# Substitutions in a minibinder against a polymerase beta nucleotidyltransferase domain-containing protein

The target is a polymerase beta nucleotidyltransferase domain-containing protein from candidate division TM6 bacterium GW2011_GWF2_30_66.

Target sequence: MSLKPEYKEKILGILTVLFPTAKIYLFGSRAGDKHGEMSDIDIAIEDITEIEPRRMGEAKNMLGESLIPYKIDIVNFHKVSKEMQYFIKKDGILWKS

Starting binder: MKKSQIEELEKLERKFKKENKELGMFTYIMIRTLEESPPEIQKEIMENFLKFVELNHPEYAEEVKKLFEKIESQ

Every structure and effect described here comes from computational prediction, with nothing measured.

## Step 1: Q74M

Q74M leaves the score essentially unchanged. Neither glutamine nor methionine makes steady contact with the target from the binder's terminal loop, so the added hydrophobicity appears to go unused. The starting design remains the parent.

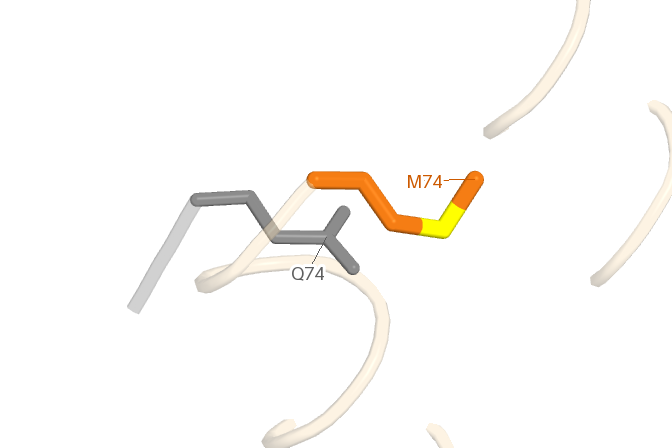
Q74M, with no target residue near enough to draw; close-ups show the old side chain in gray, the new in orange and target residues in blue. Throughout, dashed lines are the polar contacts of just the one model drawn; some don't hold up in repeat predictions, and the text doesn't count them.

## Step 2: Y28L

The Y28L variant greatly outperforms the parent in silico and replaces it. Neither side chain at this helix 2 position steadily touches the target. Elsewhere, binder Thr33 shifts its packing from target Pro20 to Arg55, and binder Asn48 now hydrogen-bonds to the backbone of target Thr16. These small shifts do not explain the gain, which may arise within the binder.

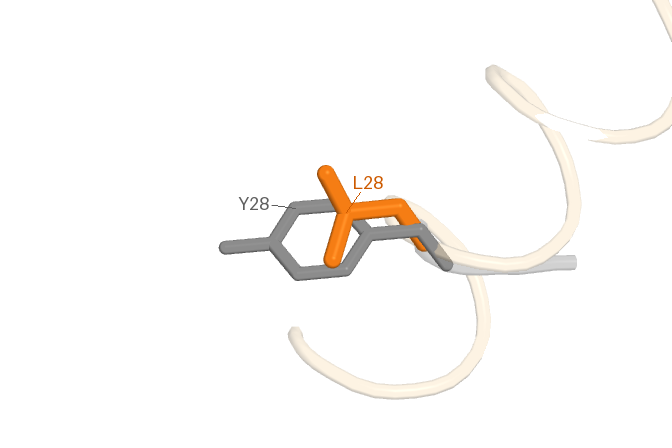
Y28L, with no target residue close enough to show.

## Step 3: T33Q

T33Q is computed to be strongly unfavorable. In the parent, Thr33 on helix 2 packs against target Arg55 and hydrogen-bonds to it. With glutamine, the binder cannot be placed reliably, perhaps because a longer polar side chain fits poorly here.

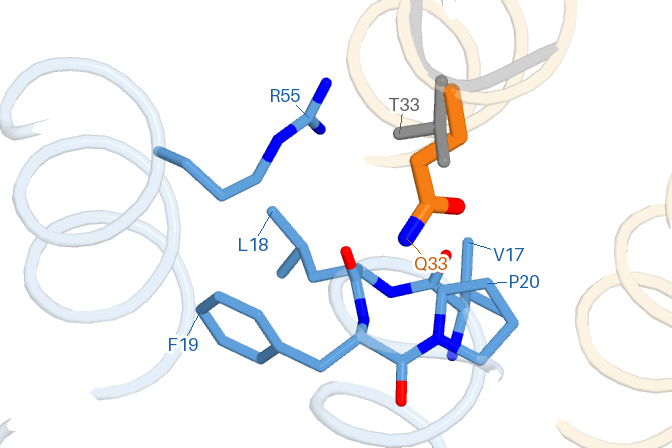
T33Q overlaid on the parent's pose, near target Val17, Leu18, Pro20 and Arg55.

## Step 4: F49M

With F49M, the binder is predicted to bind more weakly. Both side chains only graze target Val17 from helix 3, and binder Phe26 even gains contact with target Leu18. The contacts leave the loss unexplained, though the aromatic ring may support the binder's own packing.

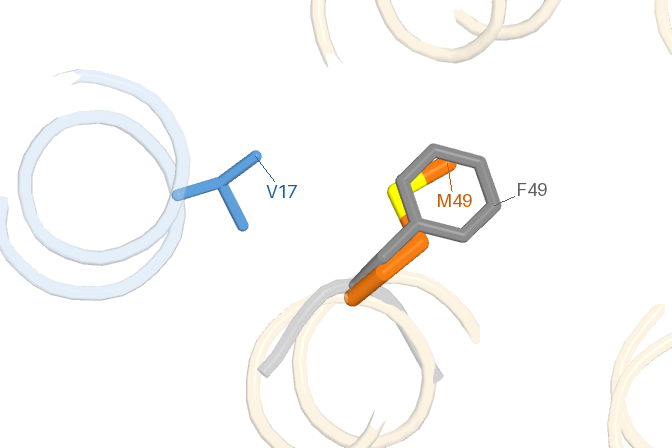
F49M beside target Val17.

## Step 5: F26A and I41E

Together, F26A and I41E are far inferior by the score. The parent's Phe26, on helix 2, lies against target Ile14, Val17 and Met62, while its Ile41, on helix 3, meets Pro20 and Thr21. The variant has no dependable pose. Removing the ring or putting a charge against proline could each be responsible.

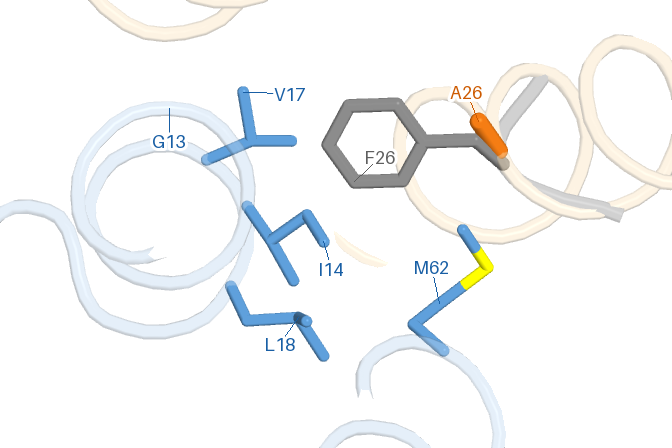
F26A superimposed on the parent's pose, with target Ile14, Val17, Leu18 and Met62.

## Step 6: L55K

L55K performs on a par with the parent in silico and is not kept. Like leucine, lysine packs against target Glu9 from helix 3. The opposite charges could attract, but no salt bridge forms in this model.

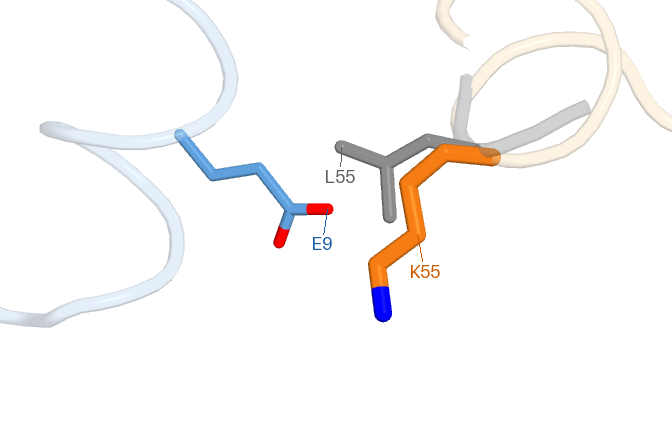
L55K next to target Glu9.

## Step 7: I45M and F49I

Combining I45M with F49I is predicted to weaken binding sharply. In the parent's helix 3, Ile45 rests on target Pro20 and Phe49 brushes Val17; the variant's placement is uncertain. Both replacements are hydrophobic, which suggests that shape matters at one or both sites.

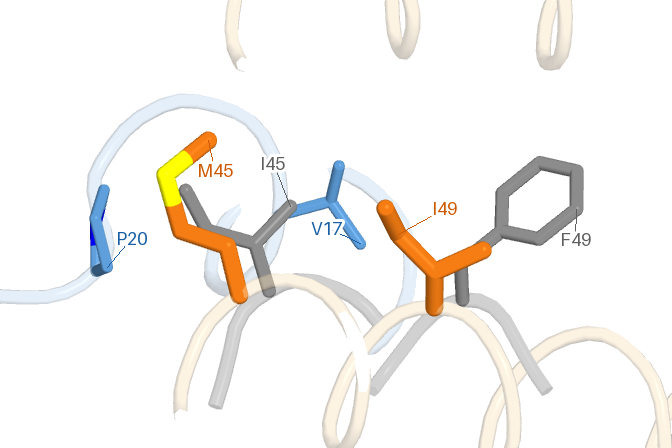
I45M and F49I with target Val17 and Pro20.

## Step 8: F26H

The F26H variant underperforms badly in silico. Binder Phe26 covers target Ile14, Val17 and Met62, and no convincing complex emerges with histidine. Its smaller ring carries polar nitrogens, which would find few hydrogen-bond partners on this hydrophobic patch.

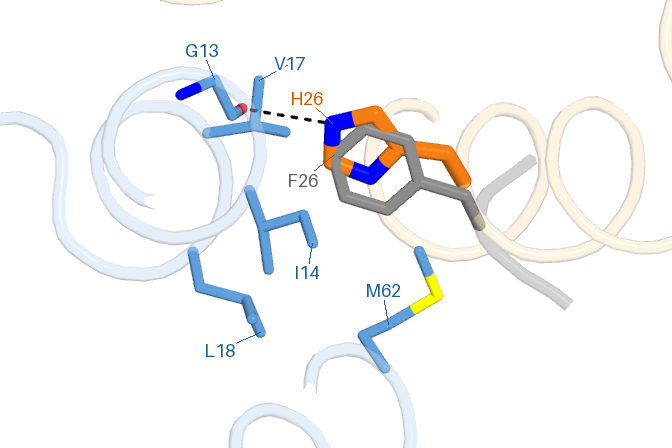
F26H facing target Ile14, Val17, Leu18 and Met62.

## Step 9: N48H

N48H is computed to be neutral, so the parent stays. On helix 3, histidine keeps the asparagine's packing against target Thr16 but loses its hydrogen bond to that residue's backbone. The bond seems dispensable.

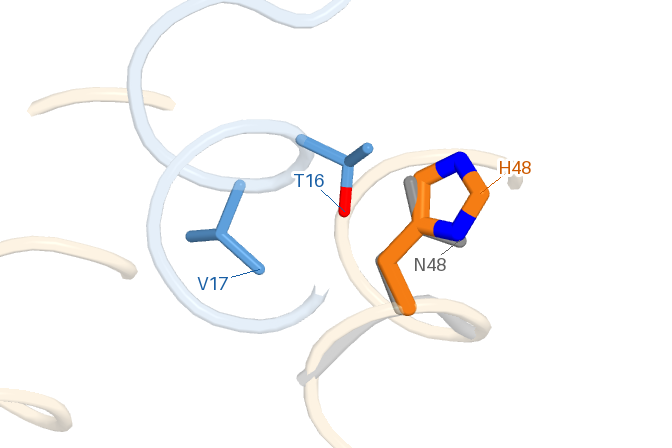
N48H near target Thr16 and Val17.

## Step 10: I29R and F49K

The score puts the variant with I29R and F49K far below the parent. Binder Ile29, on helix 2, normally nestles against target Leu18, Glu58 and Met62, with binder Phe49 just reaching Val17. No trustworthy pose remains. Burying either new charge could be costly, even with target Glu58 near the arginine.

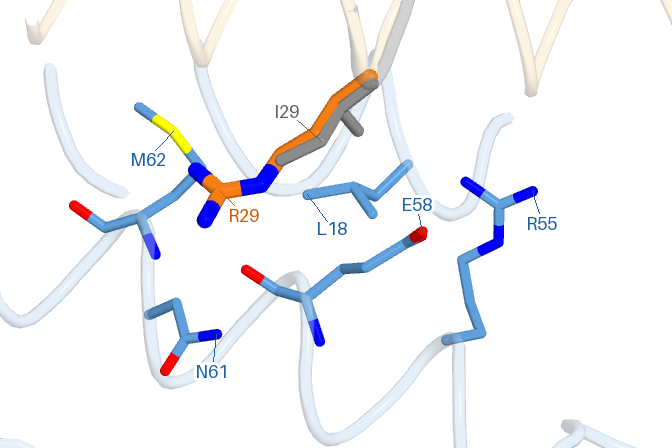
I29R laid onto the parent's pose, among target Leu18, Arg55, Glu58 and Met62.

## Step 11: M25H and L55A

M25H with L55A changes predicted binding little and is not carried forward. On helix 2, Met25 packs against target Asn61, Met62 and Glu65; histidine keeps the Met62 contact and hydrogen-bonds to Glu65, while binder Lys21 loses its salt bridge there. Binder Ala55 no longer reaches target Glu9. New packing on target Val17 and Leu18 may offset the losses.

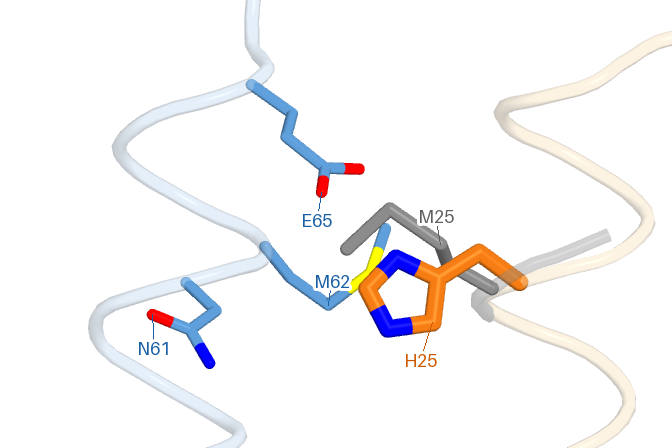
M25H alongside target Asn61, Met62 and Glu65.

## Step 12: T33D and I45R

The pairing of T33D and I45R is computed to be highly unfavorable. Binder Asp33 forms a salt bridge with target Arg55 in place of threonine's hydrogen bond, but binder Glu36 loses its own bridge to that residue. Binder Arg45 gives up isoleucine's packing on target Pro20 and, along with binder Arg32, sits near the like-charged Arg55. Binder Met30 and Ile41 also lose contact with target Val17 and Pro20, respectively. Repulsion and lost packing plausibly outweigh the new bridge, though the substitutions cannot be judged separately.

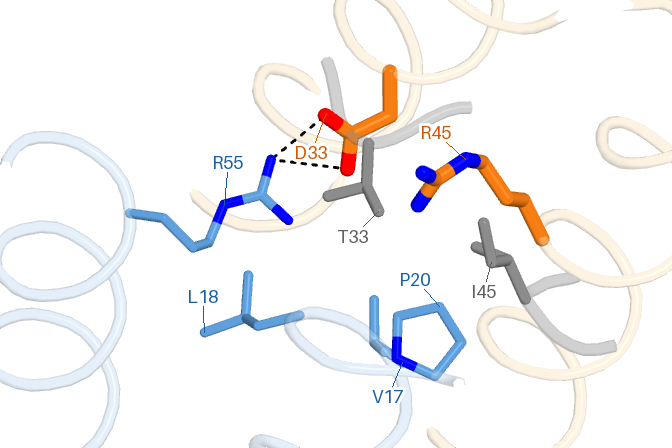
T33D and I45R around target Val17, Leu18, Pro20 and Arg55.

## Step 13: T33V and L55K

A binder carrying T33V and L55K is predicted to bind more tightly and becomes the parent. Valine keeps threonine's branched shape with a methyl in place of the hydroxyl. It gives up the hydrogen bond to target Arg55 but packs against Leu18 and Pro20 as well as Arg55. Binder Lys55 forms a salt bridge with target Glu9, where leucine only packed. Since L55K alone is neutral on the same parent, valine's hydrophobic fit is the likelier cause, though the two may cooperate.

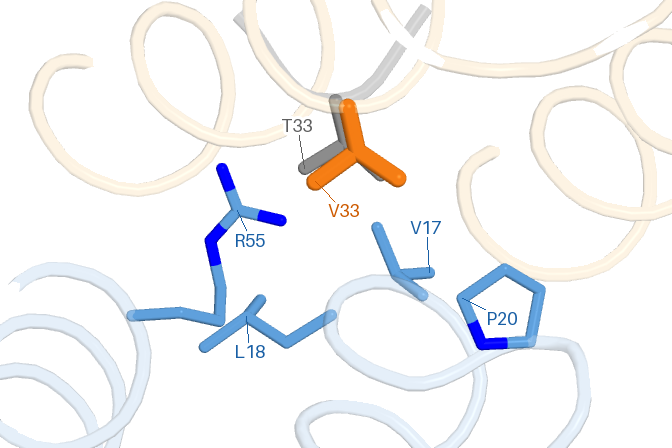
T33V with target Val17, Leu18, Pro20 and Arg55.

## Step 14: K21R and E36D

K21R plus E36D ties roughly with the parent by the score and is set aside. Both helix 2 substitutions preserve charge: Arg21 retains the salt bridge to target Glu65, and Asp36 the one to target Arg55. Charge seems to matter more here than exact length.

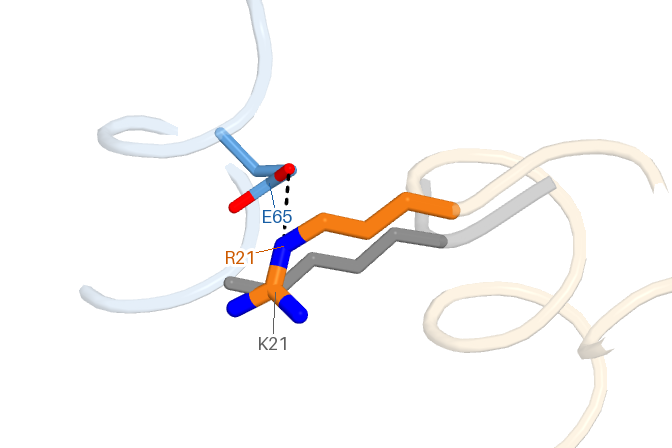
K21R beside target Glu65.

## Step 15: F26H

On the current parent, F26H is markedly inferior by the score. Binder Phe26 now touches target Leu18 in addition to Ile14, Val17 and Met62, and histidine again leaves the pose unresolved. The repeat supports the inference that this patch needs a large nonpolar partner.

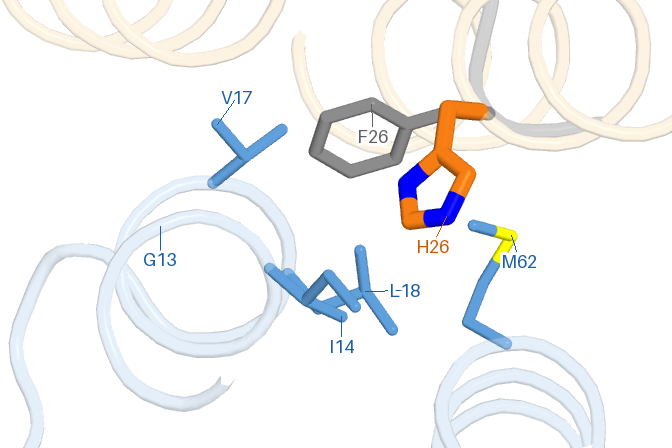
F26H placed on the parent's pose, against target Ile14, Val17, Leu18 and Met62.

## Step 16: K21N and M30Y

K21N and M30Y together underperform the parent by a wide margin in silico. Binder Asn21, shorter and uncharged, loses lysine's packing and salt bridge with target Glu65. On the same helix, Tyr30 touches target Val17 as methionine does, but its bulk may be harder to accommodate. Either could contribute, although step 11 loses the same bridge without a net penalty.

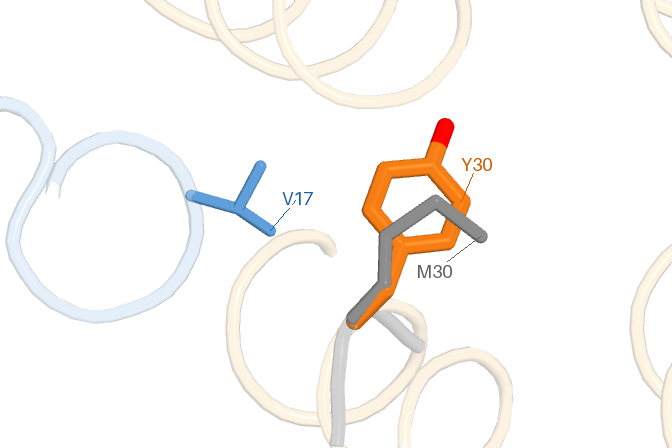
M30Y next to target Val17.

## The resulting design

The best design comes from step 13 and carries Y28L, T33V and L55K. It is far superior to the start by the score, with a confidently predicted interface.

Final binder: MKKSQIEELEKLERKFKKENKELGMFTLIMIRVLEESPPEIQKEIMENFLKFVEKNHPEYAEEVKKLFEKIESQ

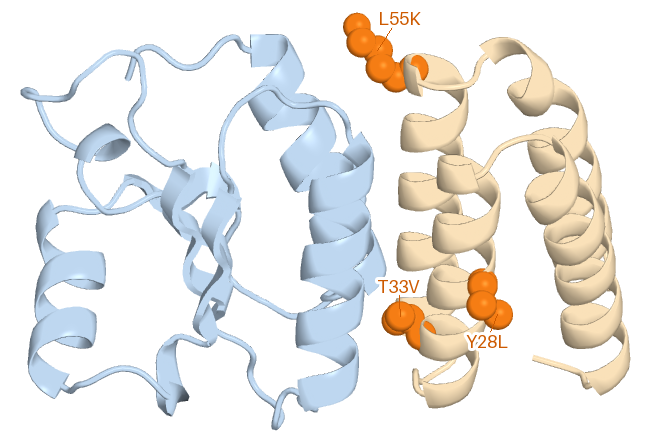
The final complex, with the target in pale blue, the binder in pale orange and side chains that differ from the start as orange spheres.

## What the predictions favor

The predictions favor a nonpolar binder face over target Ile14, Val17, Leu18, Pro20 and Met62. Binder Phe26 has the clearest support, and compact, branched Val33 appears to suit the Leu18 and Pro20 end. Binder Ile29, Met30, Ile41 and Ile45 complete this face, though they are changed only in pairs. Binder Phe52 packs on target Lys10, Gly13 and Ile14 but is untested.

Around that face, the models pair complementary charges: binder Lys21 with target Glu65, Glu22 with Lys10, Arg32 with Glu58, Glu36 with Arg55, and Lys55 with Glu9. Charge-preserving swaps at binder positions 21 and 36 are tolerated, and positions 25, 48 and 55 allow some variety. Binder Leu28 and Phe49 are favored despite little or no target contact.

The predictions argue against histidine at binder position 26, glutamine at 33 and methionine at 49. Less directly, they disfavor charges within the nonpolar face, especially a positive one near target Arg55.